A tryptophan on one strand of the target, a MutT/nudix family protein from Bacillales, lies among the aromatic side chains that face a 90-residue helical minibinder. The structures and outcomes described here are all computed rather than measured, so even a plausible effect on binding remains a prediction.

Target sequence: MMLKYTIGFIKRGNEILMLNRNSSPDMGKWNGVGGKFEEGETPLECIIRETYEETGIRLKKEDVIYSGAVTWASENGRSGMYAFITEVPHDFEYTAPIEMVEGILCWKKIQWVCDEKNLGVVGHVPHFLPKMLSDEKQYEHRFFFSNGTVKKYEQIPLSDELTF

Starting binder: SLDDFLDEEDLQEMKKMGEALMKSAPGGQPTEEQKRLYEEFMEALKEFREKRDKLKEDGGDDKDEKKELADIEFSLYNMLASLFVLIVGN

A model of the two together, with the target as the first chain:
């Protein structure tokens, strides 16, 4: 598997279910659900497992949409996460805010989550999520480095090596 | 297994990426929020190394230690990306 992580966003109408993890060092900022692959997992299996562990919600495979990749890249290689969106019905019953083992879950308005000036959300989320929510095309959202030089953030058509 | 986690070469590369980001601050002057996030990132690198060393000493099989290490690793990548967008501001 080329990338080591998954991230997922559950959408209910105009809201995204966000997780504020209670573990240092990323404590205090809202993010999607997700985490690192376990041995032998496909990306889809990973995000379904992580979502259940972090929220208690059991997603169906057919409802989970691979929506692109978020990558950290340099001359020496690339790492990152496969990103998924699951839309649930507007009346989906999940009462939040709720404290779970991994942290606090809360429905947040999409406009609030995607505001690039919002310091309460993990900082790259407002840069990649709007396009994943609105565009049928899948992109690699690449954060590019060179030794001693920060290059740029760019949205690249998803390559075959990141497609599954 | 420890093979699934960042090794020392990886940590040095992440450290270099964080340093490159700070040098890229507009006007050469990072904000207080950028400095705070960078300091948290550097502390997380140290914590990762310490926890990885402990897992190695403990035989590499402890599930709770592996989960803790994976959580810190995920946070390192999120912090690096967050620092990137906070400084570069695309």
């Amino acid at each position: 598997m080329m990338l080591k992580y998954t991230i997922g966003f559950i959408k209910r109408g105009n809201e995204i279910l966000m997780l504020n993890r209670n573990s240092s060092p990323d404590m205090g900022k809202w993010n999607g659900v997700g985490g690192k692959f376990e041995e032998g997992e496909t990306p889809l299996e990973c995000i379904i497992r992580e979502t259940y562990e972090e929220t208690g919600i059991r997603l169906k495979k057919e409802d989970v949409i691979y929506s692109g990749a978020v990558t950290w890249a340099s001359e020496n290689g690339r790492s990152g996460m496969y990103a998924f969106i699951t839309e649930v019905p507007h009346d989906f019953e999940y009462t939040a805010p709720i404290e779970m083992v991994e942290g606090i879950l809360c429905w947040k308005k999409i406009q609030w989550v995607c505001d690039e000036k919002n310091l309460g959300v993990v900082g790259h989320v407002p840069h990649f999520l709007p396009k994943m929510l609105s565009d049928e095309k899948q992109y690699e959202h690449r954060f590019f480095f060179s030794n001693g030089t920060v290059k740029k953030y760019e949205q690249i058509p998803l390559s075959d090596e990141l497609t599954f | 297994s420890l093979d699934d986690f960042l090794d020392e070469e990886d940590l040095q590369e992440m450290k270099k990426m964080g340093e490159a980001l700070m040098k890229s601050a507009p006007g050469g002057q990072p904000t207080e929020e950028q400095k705070r996030l960078y300091e948290e990132f550097m502390e997380a690198l140290k914590e990762f190394r310490e926890k990885r060393d402990k897992l190695k000493e403990d035989g590499g099989d402890d599930k709770d230690e592996k989960k803790e290490l994976a959580d810190i690793e995920f946070s390192l990548y999120n912090m690096l990306a967050s620092l990137f967008v906070l400084i570069v501001g695309n």

The binder's third helix runs past this residue, Trp72, and touches the target's Tyr5, His124 and Phe143. Its first helix meets the target's Phe145 and Val150, and its second rests against the target's Pro25. Each variant is made from the current lead, initially the starting design.

## Aspartate at position 70

A70D replaces an alanine in the binder's third helix that rests against the target's Lys36. The resulting complex is predicted to be less tight than that of the current lead, and the substitution is dropped. Aspartate does form a salt bridge with Lys36. That lysine already pairs with the binder's Glu73, however, so another acid may not repay the cost of shedding water and weakening the helix.

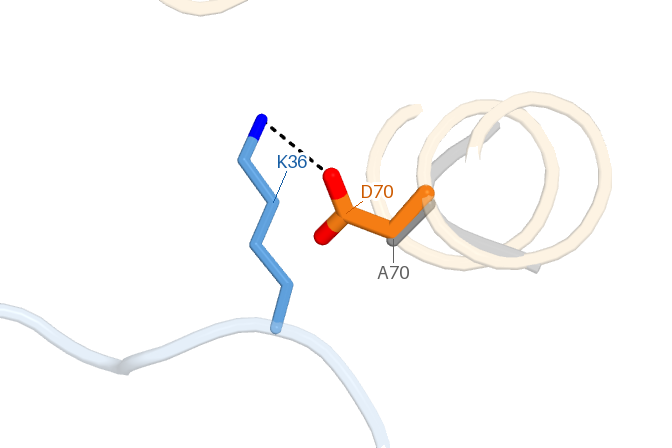
A70D beside the target's Lys36, with the old side chain in gray, the new one in orange and the target in blue. Here and below, any dashes link polar atoms that lie close in one sampled model; the text counts only contacts that most of the models share.

## Isoleucine at position 81

A81I enlarges a third-helix alanine that touches the target's Trp72 and His124. This form of the binder is predicted to grip the target far more tightly, and it becomes the current lead. Isoleucine keeps both partners and also reaches the target's Phe143. Its branched hydrocarbon probably fills space among the rings that a methyl group leaves empty.

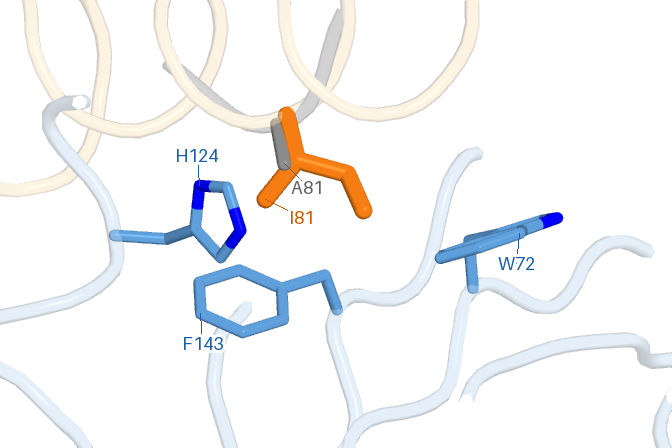
A81I with the target's Trp72, His124 and Phe143.

## Methionine at position 84

F84M removes a third-helix ring that lies against the target's Phe143, Phe145, Lys151 and Lys152. Incorporating it is predicted to reduce affinity, so phenylalanine stays. Methionine holds on to the phenylalanines but loses the lysines. A slender, flexible chain seems to cover this broad surface less well than a flat ring.

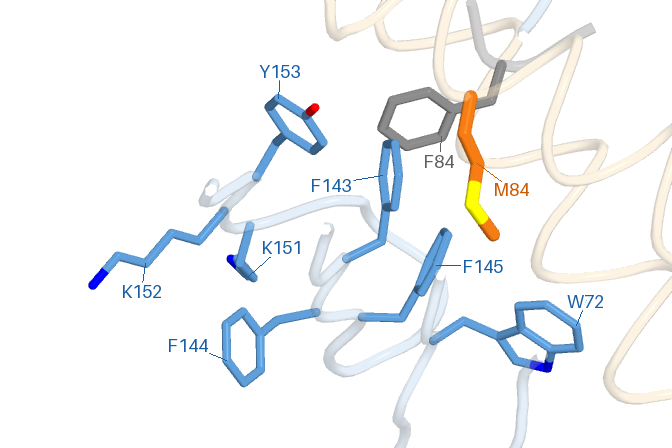
F84M among the target's Trp72, Phe143 to Phe145 and Lys151 to Tyr153.

## Tryptophan at position 74

F74W alters a third-helix phenylalanine in contact with the target's Tyr5, Gly34, Gly35 and Met81. Given this substitution, the variant is expected to surpass the current lead, and it takes over that role. Tryptophan retains those contacts, extends to the target's Ile7 and Arg21, and hydrogen-bonds to the backbone of Thr6. The glycines likely leave room for the larger ring, whose NH supplies a donor that phenylalanine lacks.

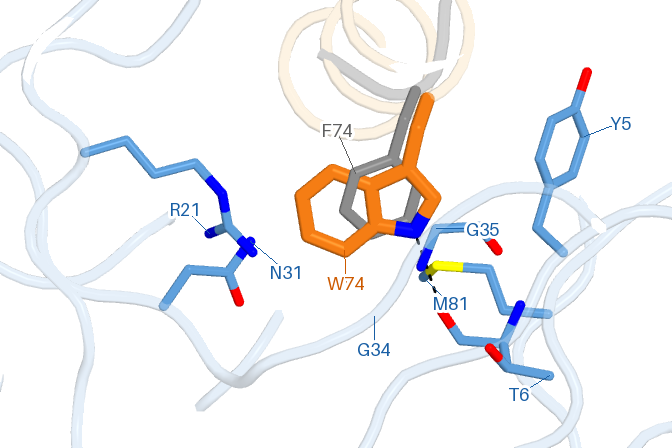
F74W with target residues including Tyr5, Thr6, Arg21, Gly34, Gly35 and Met81.

## Arginine at position 71

D71R reverses the charge of a third-helix aspartate close to the target's Glu50 and Glu102. In this model, it appears to leave the binder about as good at binding as before, and it is not kept. Arginine removes the like-charge pairing but only grazes the target's Ser23 and Glu102. The binder's Lys67 meanwhile loses its salt bridge to Glu102, which may cancel any benefit.

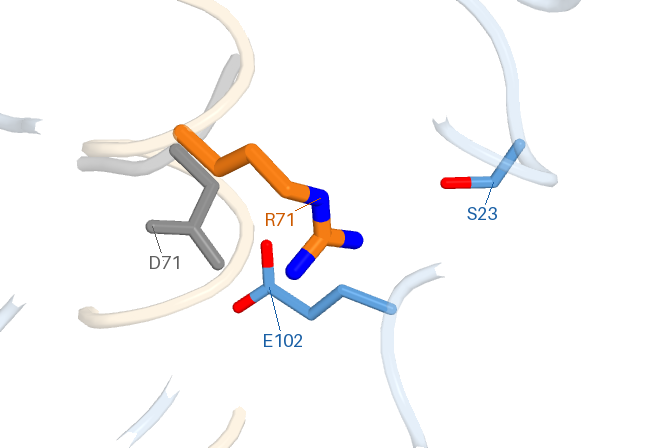
D71R near the target's Ser23 and Glu102.

## Positions 17, 72 and 78

M17F, I72G and N78S come together. In the binder, first-helix Met17 touches the target's Phe145, while third-helix Ile72 brushes Pro25 and Asn78 hydrogen-bonds to Asn31 and His124. The modelled complex is far less tight than that of the current lead, and all are discarded.

The new phenylalanine adds contact with the target's Thr149 and Val150, glycine skims Ser24, and serine bonds to Asp26 instead. Losing the asparagine's bonds or loosening the helix with glycine could be responsible, but the effects cannot be separated.

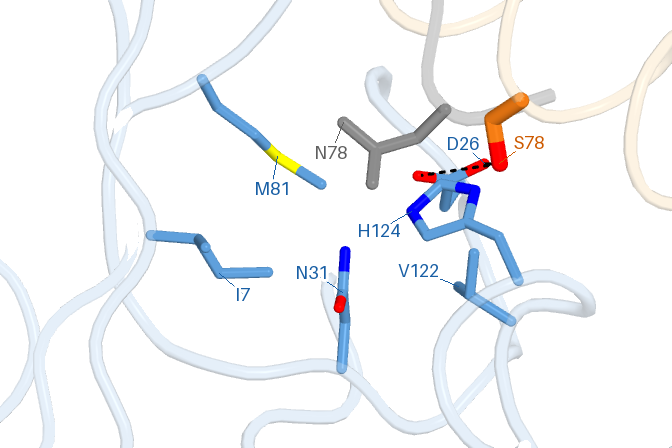
N78S with target residues including Asp26, Asn31 and His124.

## Positions 5, 33 and 67

F5E, E33K and K67E all change the binder's charges. Its loop residue Phe5 grazes the target's Lys36, second-helix Glu33 pairs with Lys29, and third-helix Lys67 pairs with Glu53 and Glu102. This form is predicted to grip far less tightly and is set aside.

The binder's Glu5 finds no stable partner, Lys33 lies against the target's Leu119, and Glu67 sits near the target's Glu53. Trading salt bridges for repulsion is a plausible cause, though no single substitution can be blamed.

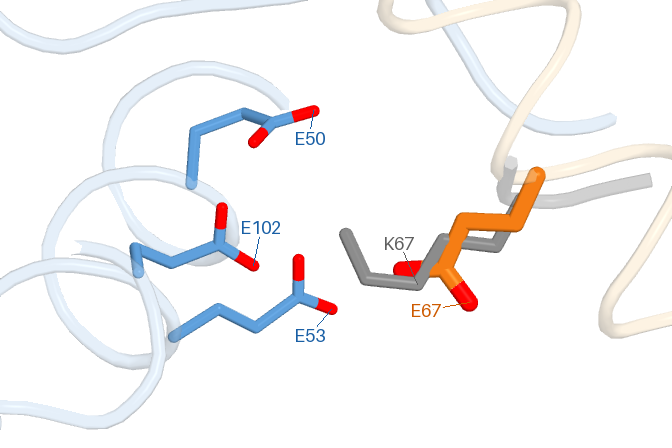
K67E facing the target's Glu50, Glu53 and Glu102.

## Positions 33, 77 and 88

E33H, Y77M and V88L alter the binder's Glu33, which pairs with the target's Lys29, and its third-helix Tyr77 and Val88. The tyrosine touches the target's Tyr5 and Trp72, and the valine touches Lys151. Incorporating the set is predicted to boost affinity, and all three pass into the new current lead.

Histidine gives up the salt bridge and settles against the target's Leu119, methionine keeps only Tyr5, and leucine spans Val150, Lys151 and Lys152. The binder's Glu13 and Lys16 also come to rest on the target's Phe145. Broader nonpolar contact may explain the gain, but the credit belongs to the group.

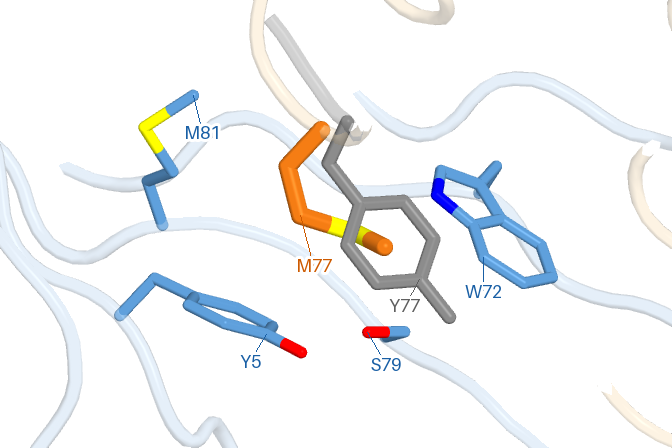
Y77M with the target's Tyr5, Trp72, Ser79 and Met81.

## Lysine at position 21

L21K puts a charge in place of a first-helix leucine that leans on the target's Val150. The variant is expected to fall far short of the current lead and is rejected. No reliable binding arrangement emerges, so its contacts cannot be read. A charged group is presumably hard to accommodate against this nonpolar patch.

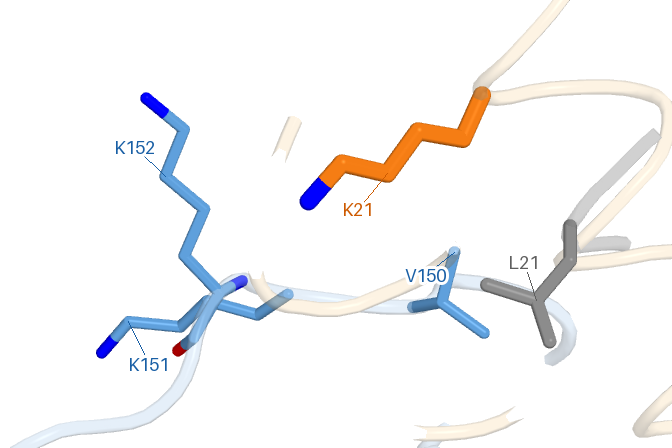
L21K laid onto the earlier design's pose, near the target's Val150, Lys151 and Lys152.

## Proline at position 4

D4P changes a binder loop residue whose backbone hydrogen-bonds to the target's Lys36. In this model, the binder appears no better or worse at binding, and aspartate is retained. Proline makes the same bond, which suggests that the main chain matters more here than the side chain.

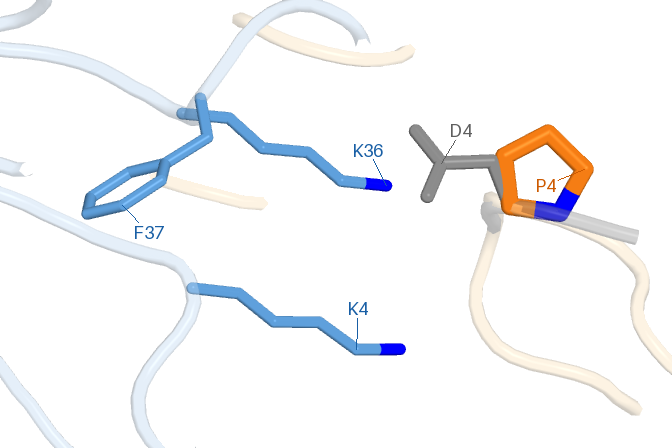
D4P near the target's Lys4, Lys36 and Phe37.

## Leucine at position 40

E40L removes a second-helix glutamate that forms a salt bridge with the target's Lys29. The complex is predicted to be far less tight, so the current lead stands. Leucine makes only glancing contact with the target's Pro25, and the binder's Glu13 and Lys16 slip off Phe145. The ion pair may help seat the binder, particularly now that position 33 no longer pairs with Lys29.

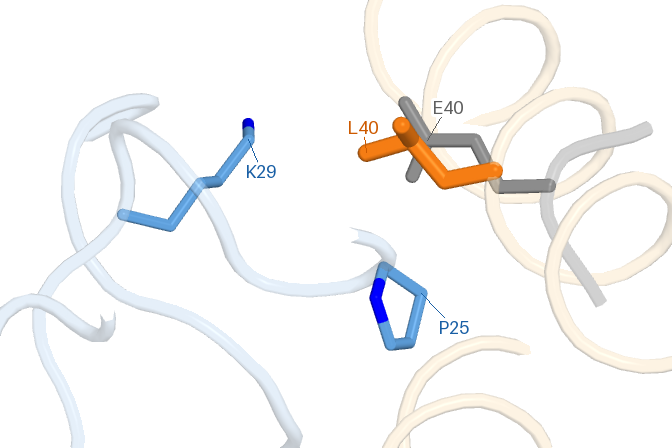
E40L with the target's Pro25 and Lys29.

## Proline at position 20

A20P replaces a first-helix alanine lying against the target's Phe145. The computed grip of this form is far weaker, and it goes no further. Proline makes no lasting target contact, and the binder's Glu13 loses its packing against Asn76 and Phe145. Lacking a backbone NH, proline probably distorts the helix that presents these residues.

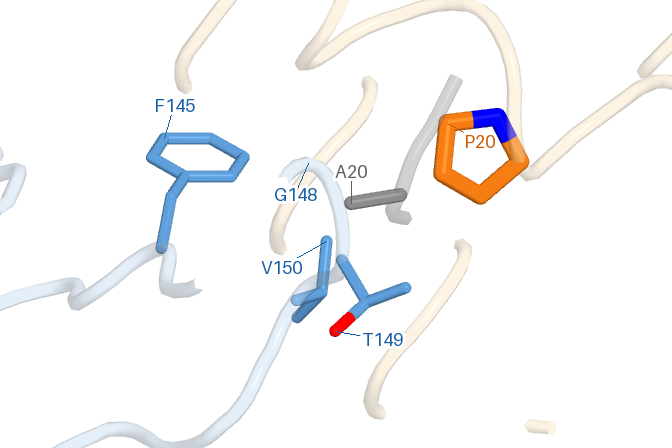
A20P near the target's Phe145, Gly148, Thr149 and Val150.

## Arginine at position 17

M17R changes a first-helix methionine that now touches the target's Trp72 and Phe145. Incorporating it is expected to reduce affinity, and methionine stays. Arginine keeps Phe145 but loses Trp72, while the binder's Glu13 loses its hydrogen bonds to the target's Ser74 and Asn76. The bulky charged tip may fit poorly beside the rings and displace its neighbour.

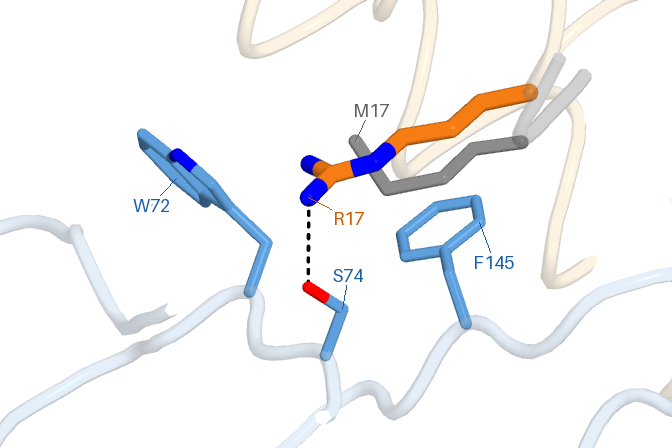
M17R with the target's Trp72, Ser74 and Phe145.

## Positions 44, 67 and 85

A44L, K67A and V85P are combined. The binder's second-helix Ala44 touches the target's Pro25, Lys67 pairs with Glu102, and third-helix Val85 nestles among His124, His127, Phe128 and Phe143. Given these substitutions, the variant is expected to fall well short of the current lead, and none is adopted.

The binder shifts on the target. Leucine only brushes the target's Pro25, alanine Lys4 and Ser79, and proline Leu119. Proline in the main binding helix is a likely culprit, although the lost salt bridge and the added bulk may contribute.

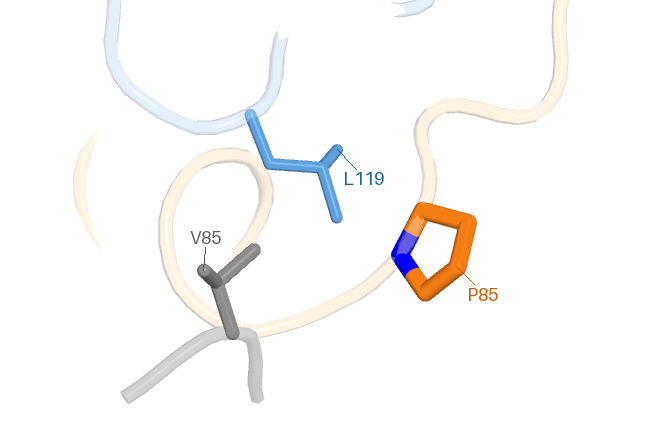
V85P near the target's Leu119, with the old binder laid onto the new pose.

## Aspartate at position 21

L21D puts an acid in place of the binder's leucine against the target's Val150. In this model, it appears to leave the binder far worse at binding, and leucine remains. Aspartate has no consistent partner, the binder moves, and even its distant backbone bond to the target's Lys36 is lost. Since both charges fare badly here, the position probably needs nonpolar character.

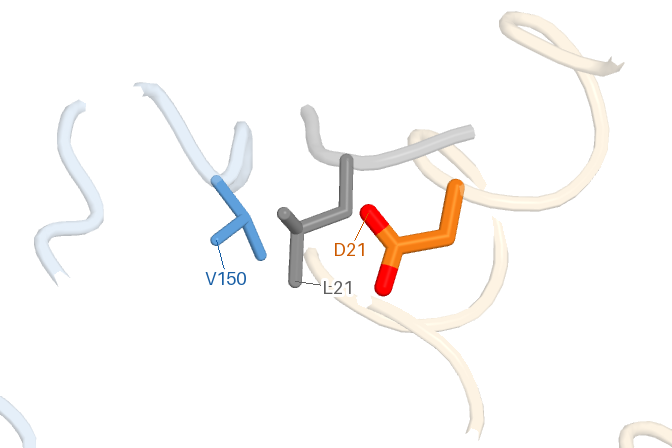
L21D beside the target's Val150.

## Valine at position 16

K16V shortens a first-helix lysine that lies against the target's Phe145. The complex is predicted to be about as tight as that of the current lead, which is retained. Valine also touches Phe145, suggesting that either hydrocarbon surface serves and the charge adds little.

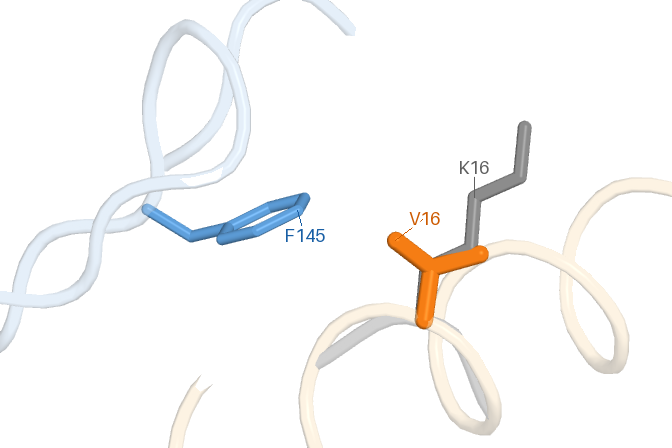
K16V against the target's Phe145.

## Positions 73, 79 and 81

E73W, M79Q and I81S all fall in the binder's third helix. Glu73 hydrogen-bonds to the target's Tyr5 and pairs with Lys36, Met79 touches Pro25, and Ile81 now contacts the target's Val70, Met81 and His124. This form is predicted to grip far less tightly and is not carried forward.

The binder finds no dependable placement. Serine presumably reopens the space that isoleucine fills, in keeping with the A81I result, but the other substitutions also remove an ion pair and a nonpolar side chain, so the cause is unresolved.

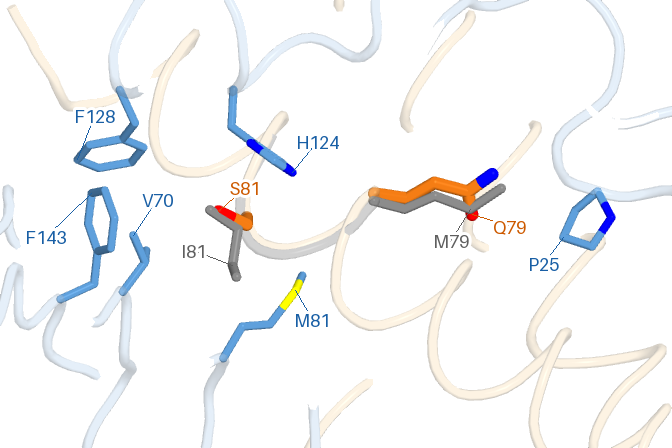
I81S and M79Q laid onto the earlier design's pose, with the target's Pro25, Val70, Met81, His124, Phe128 and Phe143.

## What the site asks of a binder

The best design overall carries E33H, F74W, Y77M, A81I and V88L. It is predicted to bind far better than the starting design, with a confidently modelled interface.

Final binder: SLDDFLDEEDLQEMKKMGEALMKSAPGGQPTEHQKRLYEEFMEALKEFREKRDKLKEDGGDDKDEKKELADIEWSLMNMLISLFVLILGN

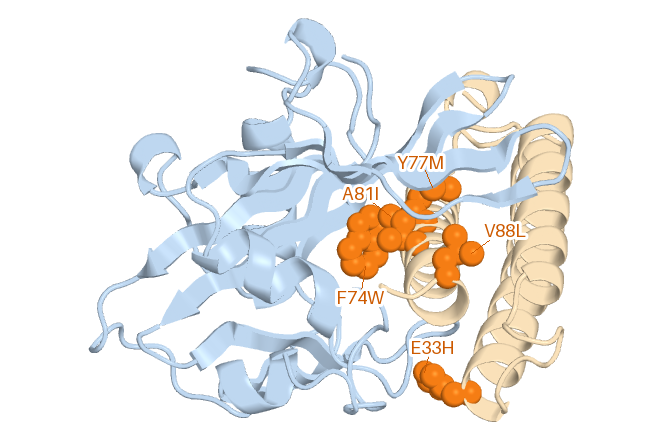
The whole final complex, with the target in pale blue, the binder in pale orange and the side chains that differ from the start as orange spheres.

The predictions favor a third helix that fills the target's nonpolar surface closely. The clearest preferences are isoleucine at binder position 81, beside the target's His124; tryptophan at 74, covering the target's glycines and bonding to the Thr6 backbone; and phenylalanine at 84, against the target's Phe143. His33, Met77 and Leu88 are favored as a set.

On the binder's first helix, the predictions favor uncharged Met17, Ala20 and Leu21 against the target's Trp72, Phe145 and Val150. On the second, they favor Glu40 opposite the target's Lys29. The binder's Lys67, Glu73, Asn78 and Val85 look worth preserving, though they are changed only in combination. Positions 4, 16 and 71 tolerate the replacements tried.

The predictions disfavor charge at binder positions 17 and 21 and proline within the contacting helices. Nor do they reward every new salt bridge, as aspartate at 70 shows: the favored single substitutions instead enlarge a nonpolar side chain where the target has room for it.